Student: The target is a DUF4148 domain-containing protein from Pseudomonadota.

Target sequence: MTVSKFALALAAGVIATTAQATMPMLYEEALARSEEERIINAPIAGIENKHWFNYRIDIAEAQKELRSDLGKADDVDDLRDAWEEYAEELQEERKHYVEEMAERGYRMGTVTVVE

Starting minibinder sequence: QKKFSPDEKKPMKILLDMIKEGDFDFDVPEGVKLPPSDQLFVNFYLKLKKIGKEKAAPALEAVLKAQ

Modelled complex:
Amino acid sequence: MTVSKFALALAAGVIATTAQATMPMLYEEALARSEEERIINAPIAGIENKHWFNYRIDIAEAQKELRSDLGKADDVDDLRDAWEEYAEELQEERKHYVEEMAERGYRMGTVTVVE
Amino acid sequence: QKKFSPDEKKPMKILLDMIKEGDFDFDVPEGVKLPPSDQLFVNFYLKLKKIGKEKAAPALEAVLKAQ
């Protein structure tokens, strides 16, 4: 129920709540968050080796750098650059870890193709 | 006689394998907050790096064999 049908409290409250809950993030932030979903959370082949720990450390380092860059950002271009660099770093670290393990004969799970 | 938990022995085994493979070169970034298990690995690495891989490998072998 609203305080009155002319009151902005209901509309402003609903809009503000909806905007915060459903407001689209920057495109670059959305890309980076999709890369975060692809972070490998278990060691390939169950093997915890230097490549696994390097990967874990590099992810933590990338996240620290993102927080630093976001804290120093002065405009929207700075924000986009920070998110874009973070997404790129996550992708590169994942590729490197997968490649190092593949060179040793270990692979991530099987890709299933449905036709 | 000191006994180490499984969580402590795991990074020791990993570090020993790294030394045996000739890959005992691991950069630890400054000022990075790590989960406890990753921090434990880094702490062991830093201690072993100070004494050098030539001394670290037999020390790790001795500790793990005593377990």

Tutor: The structures and binding effects we discuss all come from computational prediction, and none is measured.

Student: What does V to L at position 32 of the binder do?

Tutor: V32 is a loop residue with no contacts to assign, because the starting design cannot be placed reliably on the target. The swap is expected to enhance affinity. L32 rests against target A60, E61 and K64, and its extra reach probably lets the loop settle on that helix. This mutant becomes the parent sequence, the best design so far and the basis for further swaps.

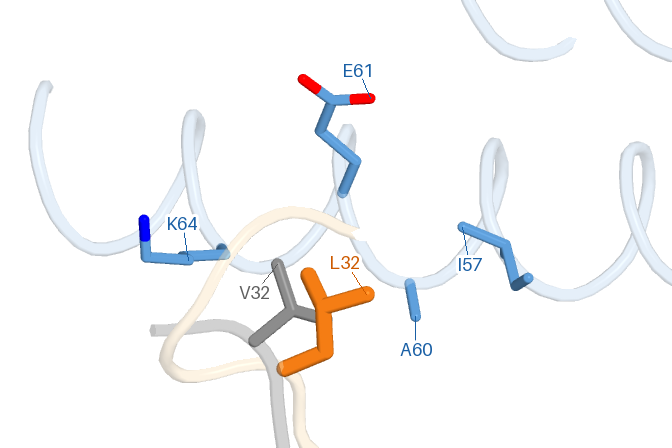
V to L at binder position 32, with the old side chain gray, the new one orange, and target I57, A60, E61 and K64 blue. These views use one predicted model apiece and draw its polar contacts as dashes; the description keeps to bonds found in a majority of the models.

Student: In the binder's second helix, F41 lies against target F53. What about F to E at position 41?

Tutor: That is expected to reduce affinity sharply, so F41 stays. The mutant has no dependable bound arrangement, probably because a charged carboxylate makes a poor partner for a nonpolar ring.

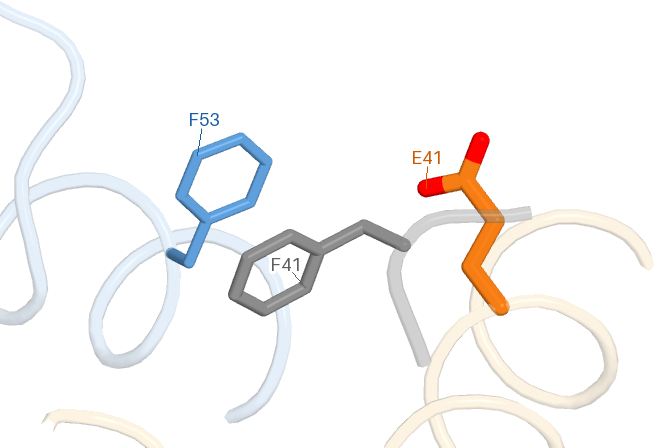
F to E at position 41, overlaid on the parent sequence's pose, beside target F53.

Student: Binder L32 touches target A60, E61 and K64. How does L to T at position 32 fare?

Tutor: Affinity is expected to be greatly reduced, and the binder's placement becomes uncertain again. Threonine is short and branches near the backbone, like valine, and is more polar too. It likely cannot supply leucine's nonpolar reach.

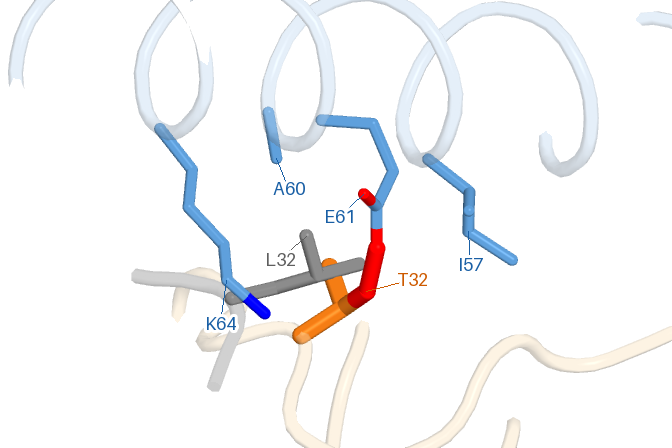
L to T at position 32, with target I57, A60, E61 and K64.

Student: Nearby in the binder's loop, P29 leans on target E61. What follows from P to R at position 29?

Tutor: The swap is expected to reduce affinity. No reliable complex emerges, although arginine could in principle pair with glutamate. Proline's rigid ring may matter more here, by holding the loop in shape.

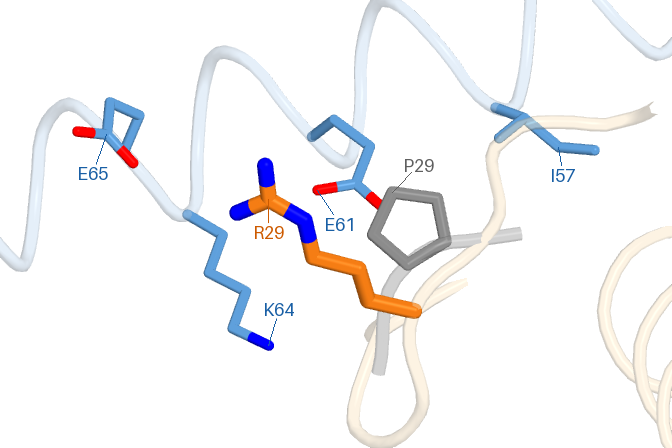
P to R at position 29, with target I57, E61, K64 and E65.

Student: Another proline in that loop, P35, only grazes target R56. What about P to Q at position 35?

Tutor: Expected affinity is about the same, and the parent sequence stands. Glutamine also just brushes R56. Elsewhere, binder K33 gains contact with target R67 while binder V42 loses target I57, changes that may offset each other.

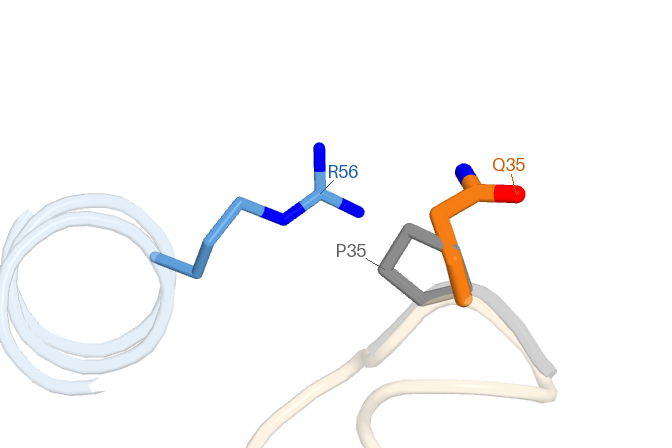
P to Q at position 35, beside target R56.

Student: Back at binder F41, which meets target F53, what does F to Y at position 41 do?

Tutor: It is expected to leave affinity essentially unchanged, and is not carried forward. Tyrosine keeps the contact with target F53 and also reaches I57. Set beside the glutamate mutant, this suggests that the aromatic ring is what counts, with room for a hydroxyl.

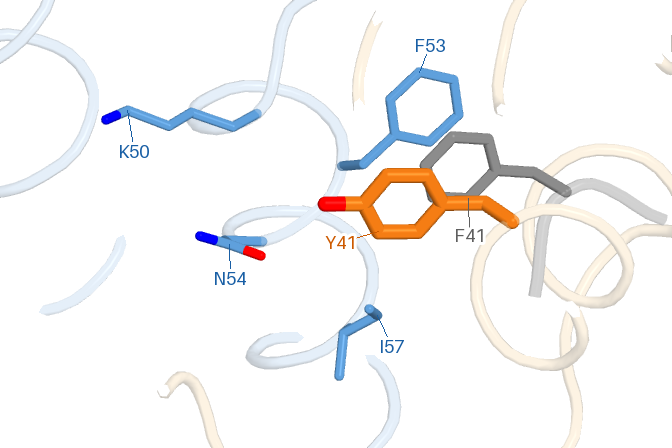
F to Y at position 41, with target K50, F53, N54 and I57.

Student: F26, in the binder's loop, sits against target I57. How about F to V at position 26?

Tutor: This mutant is expected to have reduced affinity. Valine only skims target N54 and I57, and binder V42 also loses its contact with I57. The side chain seems too short to span the gap.

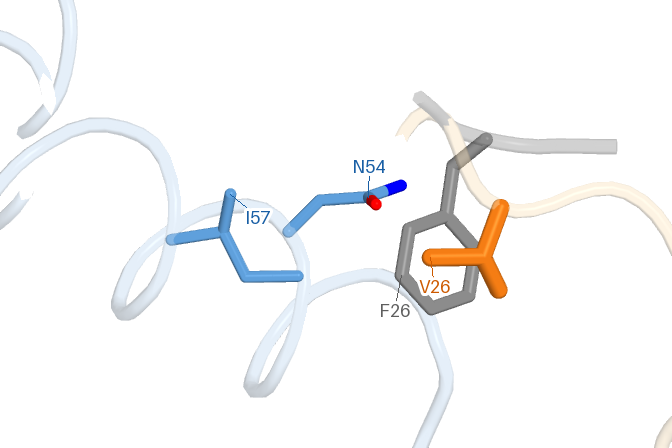
F to V at position 26, near target N54 and I57.

Student: Given binder P35's faint contact with target R56, what happens with P to W at position 35?

Tutor: Little change in affinity is expected, so proline remains. Tryptophan does lie against R56, and binder F26 picks up target N54, but binder V42 parts from target I57. With three very different residues faring alike, position 35 appears to contribute little.

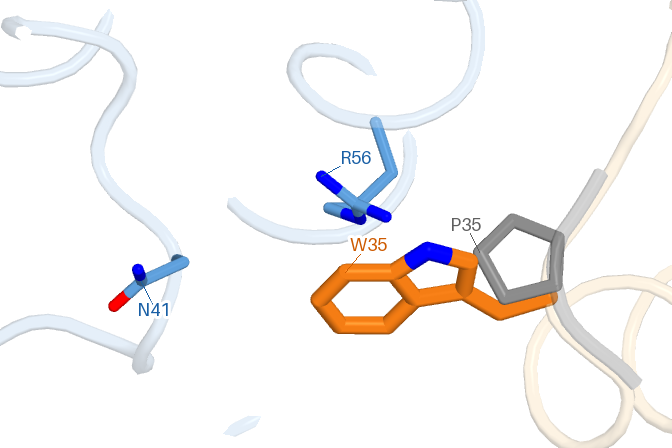
P to W at position 35, with target N41 and R56.

Student: D38, in the binder's second helix, presses against target R56 and forms a salt bridge with it. What of D to Q at position 38?

Tutor: It is expected to reduce affinity. The binder no longer takes up a convincing position on the target. Glutamine can form hydrogen bonds but is neutral, so losing the charge pair is the likely cost.

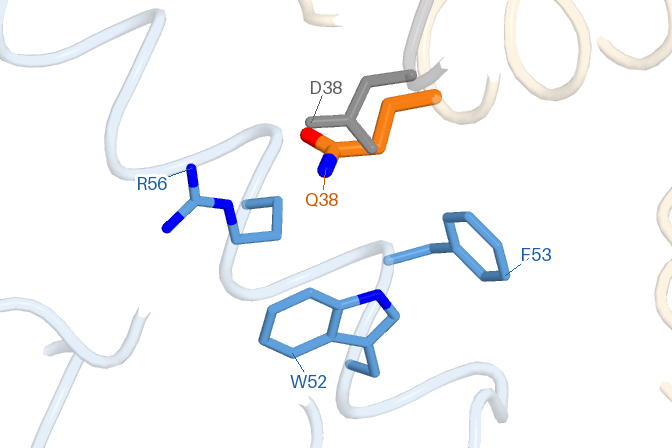
D to Q at position 38, with target W52, F53 and R56.

Student: And L to F at position 32, where the binder's leucine meets target A60, E61 and K64?

Tutor: A large reduction in affinity is expected, with no trustworthy complex to inspect. Phenylalanine is hydrophobic, but its broad, rigid ring may not fit. Since valine and threonine also trail leucine, this spot seems to select for size and shape.

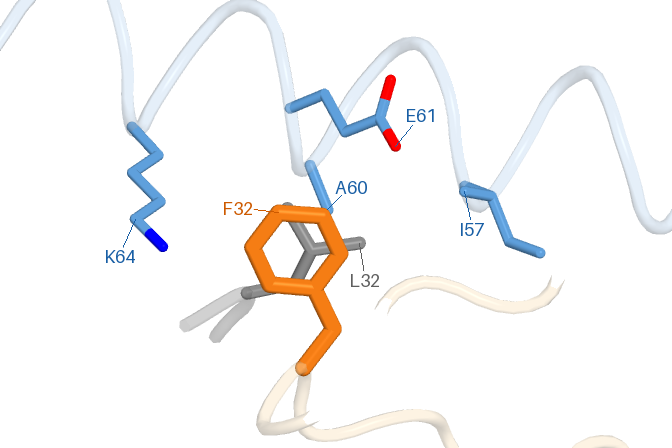
L to F at position 32, with target I57, A60, E61 and K64.

Student: Binder F26 still rests on target I57. What does F to E at position 26 bring?

Tutor: That swap is expected to reduce affinity. Glutamate makes only a glancing contact with target N54. It is longer than valine, but its charged tip probably cannot stand in for the ring's nonpolar surface.

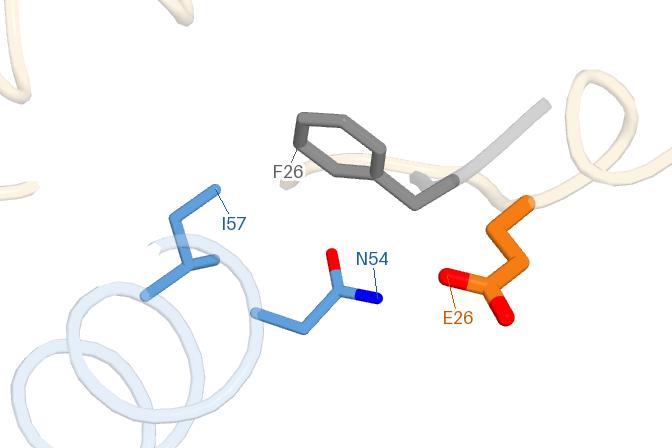
F to E at position 26, near target N54 and I57.

Student: S37, in the binder's second helix, has no consistent contact with the target. What about S to Y at position 37?

Tutor: This is expected to enhance affinity. Tyrosine hydrogen-bonds to target E48 and lies against both E48 and F53. A ring tipped with a hydroxyl plausibly suits a place where an aromatic residue neighbours an acidic one. Y37 joins L32 in the parent sequence.

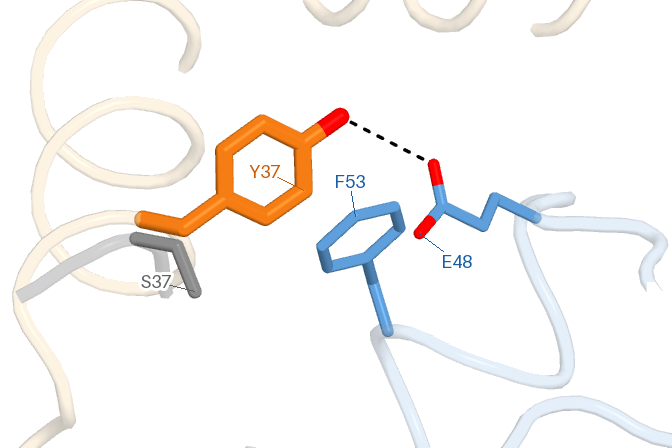
S to Y at position 37, with target E48 and F53.

Student: In the binder's first helix, K10 forms a salt bridge with target E48. How does K to Y at position 10 turn out?

Tutor: Affinity is expected to be reduced, so lysine stays. Tyrosine still touches E48, but the salt bridge is gone, and simple contact apparently does not make up for the attraction between opposite charges.

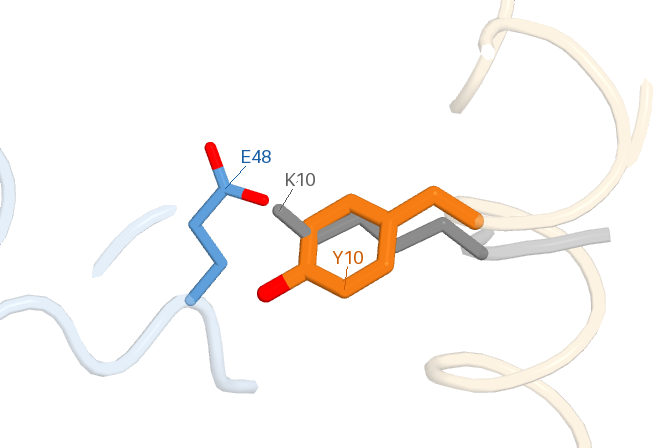
K to Y at position 10, beside target E48.

Student: Binder D38 has its salt bridge to target R56. What happens with D to N at position 38?

Tutor: The swap is expected to reduce affinity severely, and it leaves the binding arrangement unresolved. Asparagine is nearly the size of aspartate but uncharged. Together with the glutamine mutant, that points to the negative charge as the important feature.

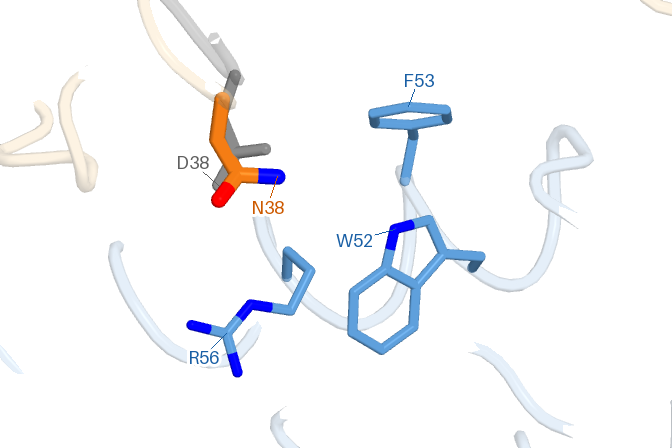
D to N at position 38, with target W52, F53 and R56.

Student: D17, in the binder's first helix, makes no lasting contact with the target. What does D to R at position 17 do?

Tutor: Enhanced affinity is expected, and R17 enters the parent sequence. Arginine hydrogen-bonds to the backbone of target E48. Binder M18 also gains target N49, while binder F26 trades target I57 for K50 and F53. Arginine's length and positive charge probably suit the approach to acidic E48, though the shifted contacts may contribute as well.

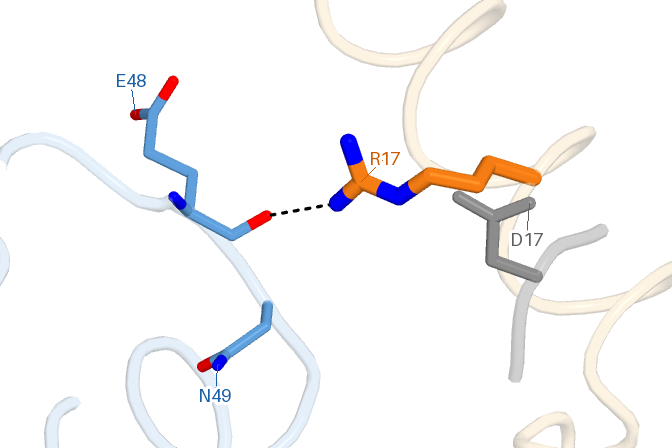
D to R at position 17, with target E48 and N49.

Student: The backbone of binder E30, in the loop, hydrogen-bonds to target K64. What about E to K at position 30?

Tutor: Affinity is expected to hold about steady, and E30 is retained. Lysine makes the same hydrogen bond. Because that bond uses the binder's main chain, the side chain's charge presumably matters little.

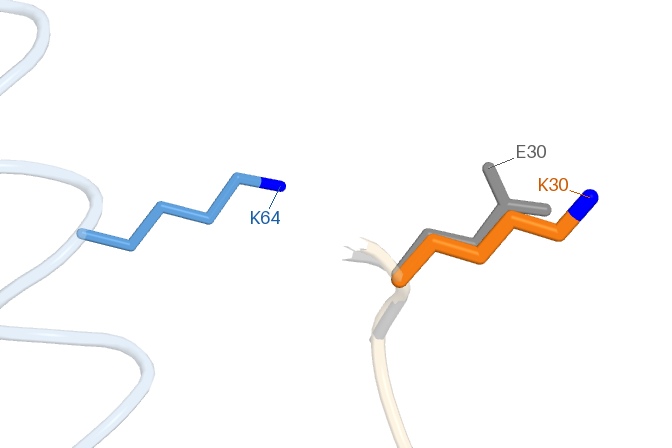
E to K at position 30, beside target K64.

Student: Binder F26 now lies against target K50, F53 and N54. How does F to M at position 26 compare?

Tutor: It is expected to enhance affinity, so the parent sequence takes on M26. Methionine keeps those same partners, and binder D25 gains a salt bridge to target K50. Meanwhile binder M18, L32 and K33 lose contact with target N49, K64 and R67, respectively. A long, flexible nonpolar chain may fill the space while letting the loop adjust, but the mixed contact changes do not settle the reason.

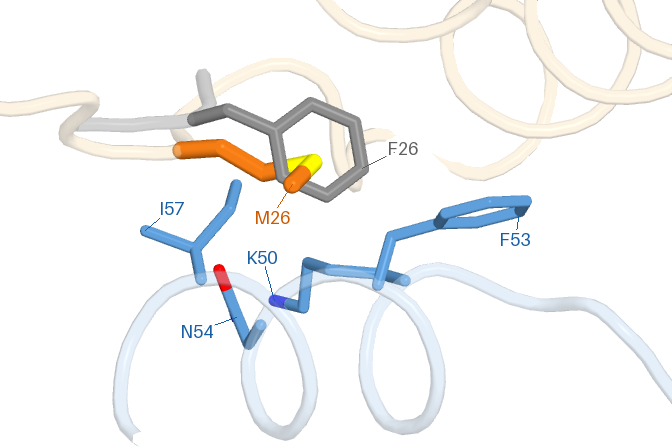
F to M at position 26, with target K50, F53, N54 and I57.

Student: Returning to binder K10 and its salt bridge with target E48, what about K to R at position 10?

Tutor: No real change in affinity is expected, and K10 remains. Arginine preserves the salt bridge, and binder L32 regains target K64. Considering the tyrosine mutant too, the position seems to need a positive charge, which either basic residue supplies.

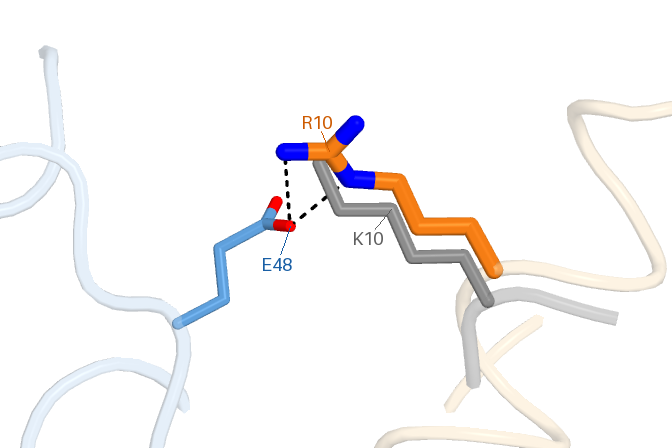
K to R at position 10, beside target E48.

Student: I14, in the binder's first helix, nestles against target E48 and F53. What does I to H at position 14 do?

Tutor: It is expected to reduce affinity greatly, so isoleucine stays. Histidine touches target E48 and hydrogen-bonds to its backbone, and binder V28 and P29 gain contact with target I57. However, position 14 no longer meets target F53. The likely lesson is that the added contacts cannot replace hydrophobic cover of that ring.

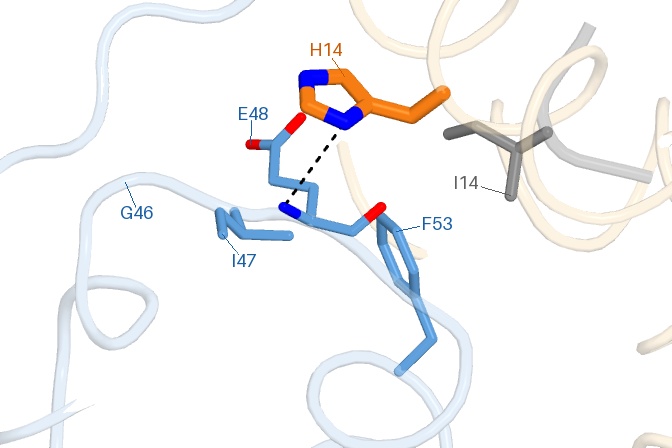
I to H at position 14, with target G46, I47, E48 and F53.

Student: Which design comes out best overall?

Tutor: The one combining V to L at position 32, S to Y at position 37, D to R at position 17 and F to M at position 26. Together these swaps are expected to enhance affinity greatly over the start, and the interface is predicted with confidence.

Final sequence: QKKFSPDEKKPMKILLRMIKEGDFDMDVPEGLKLPPYDQLFVNFYLKLKKIGKEKAAPALEAVLKAQ

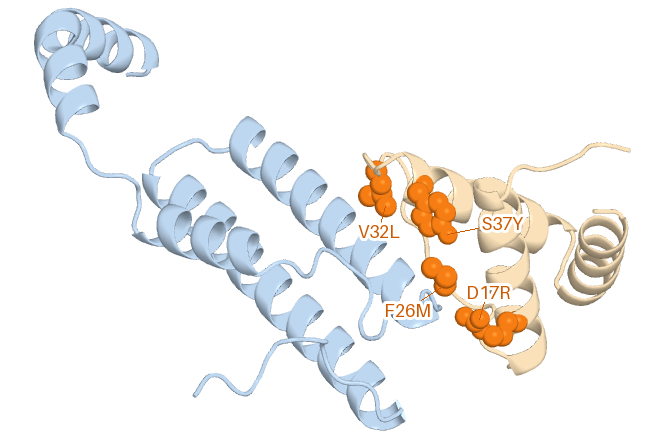
The whole final complex, with the target pale blue, the binder pale orange, and side chains that differ from the start as orange spheres.

Student: So what does this target want from a binder?

Tutor: The predictions favor a nonpolar cluster around target F53, made of binder I14, M26, Y37 and F41. That means a hydrophobic side chain at 14, a long nonpolar one at 26, and an aromatic ring at 41. At 37, tyrosine both joins the cluster and hydrogen-bonds to target E48. Further along the target helix, A60 and E61 are best matched by leucine at binder position 32, among the residues tried.

Around that cluster, they favor complementary charges: aspartate at binder position 38 for target R56, lysine or arginine at 10 for target E48, and arginine at 17 to reach E48's backbone. Binder D23 and D25 also pair with target K50, and binder M18, L34 and V42 touch target K50, A60 and I57, respectively, though no mutant tests those positions.

Binder positions 30 and 35 look tolerant of the swaps tried. The predictions argue against neutralizing position 10 or 38, replacing the proline at 29 with arginine, shortening 26, or putting a smaller or bulkier residue at 32. They also disfavor polar or charged replacements for the nonpolar side chains around target F53, such as histidine at 14 or glutamate at 26 or 41.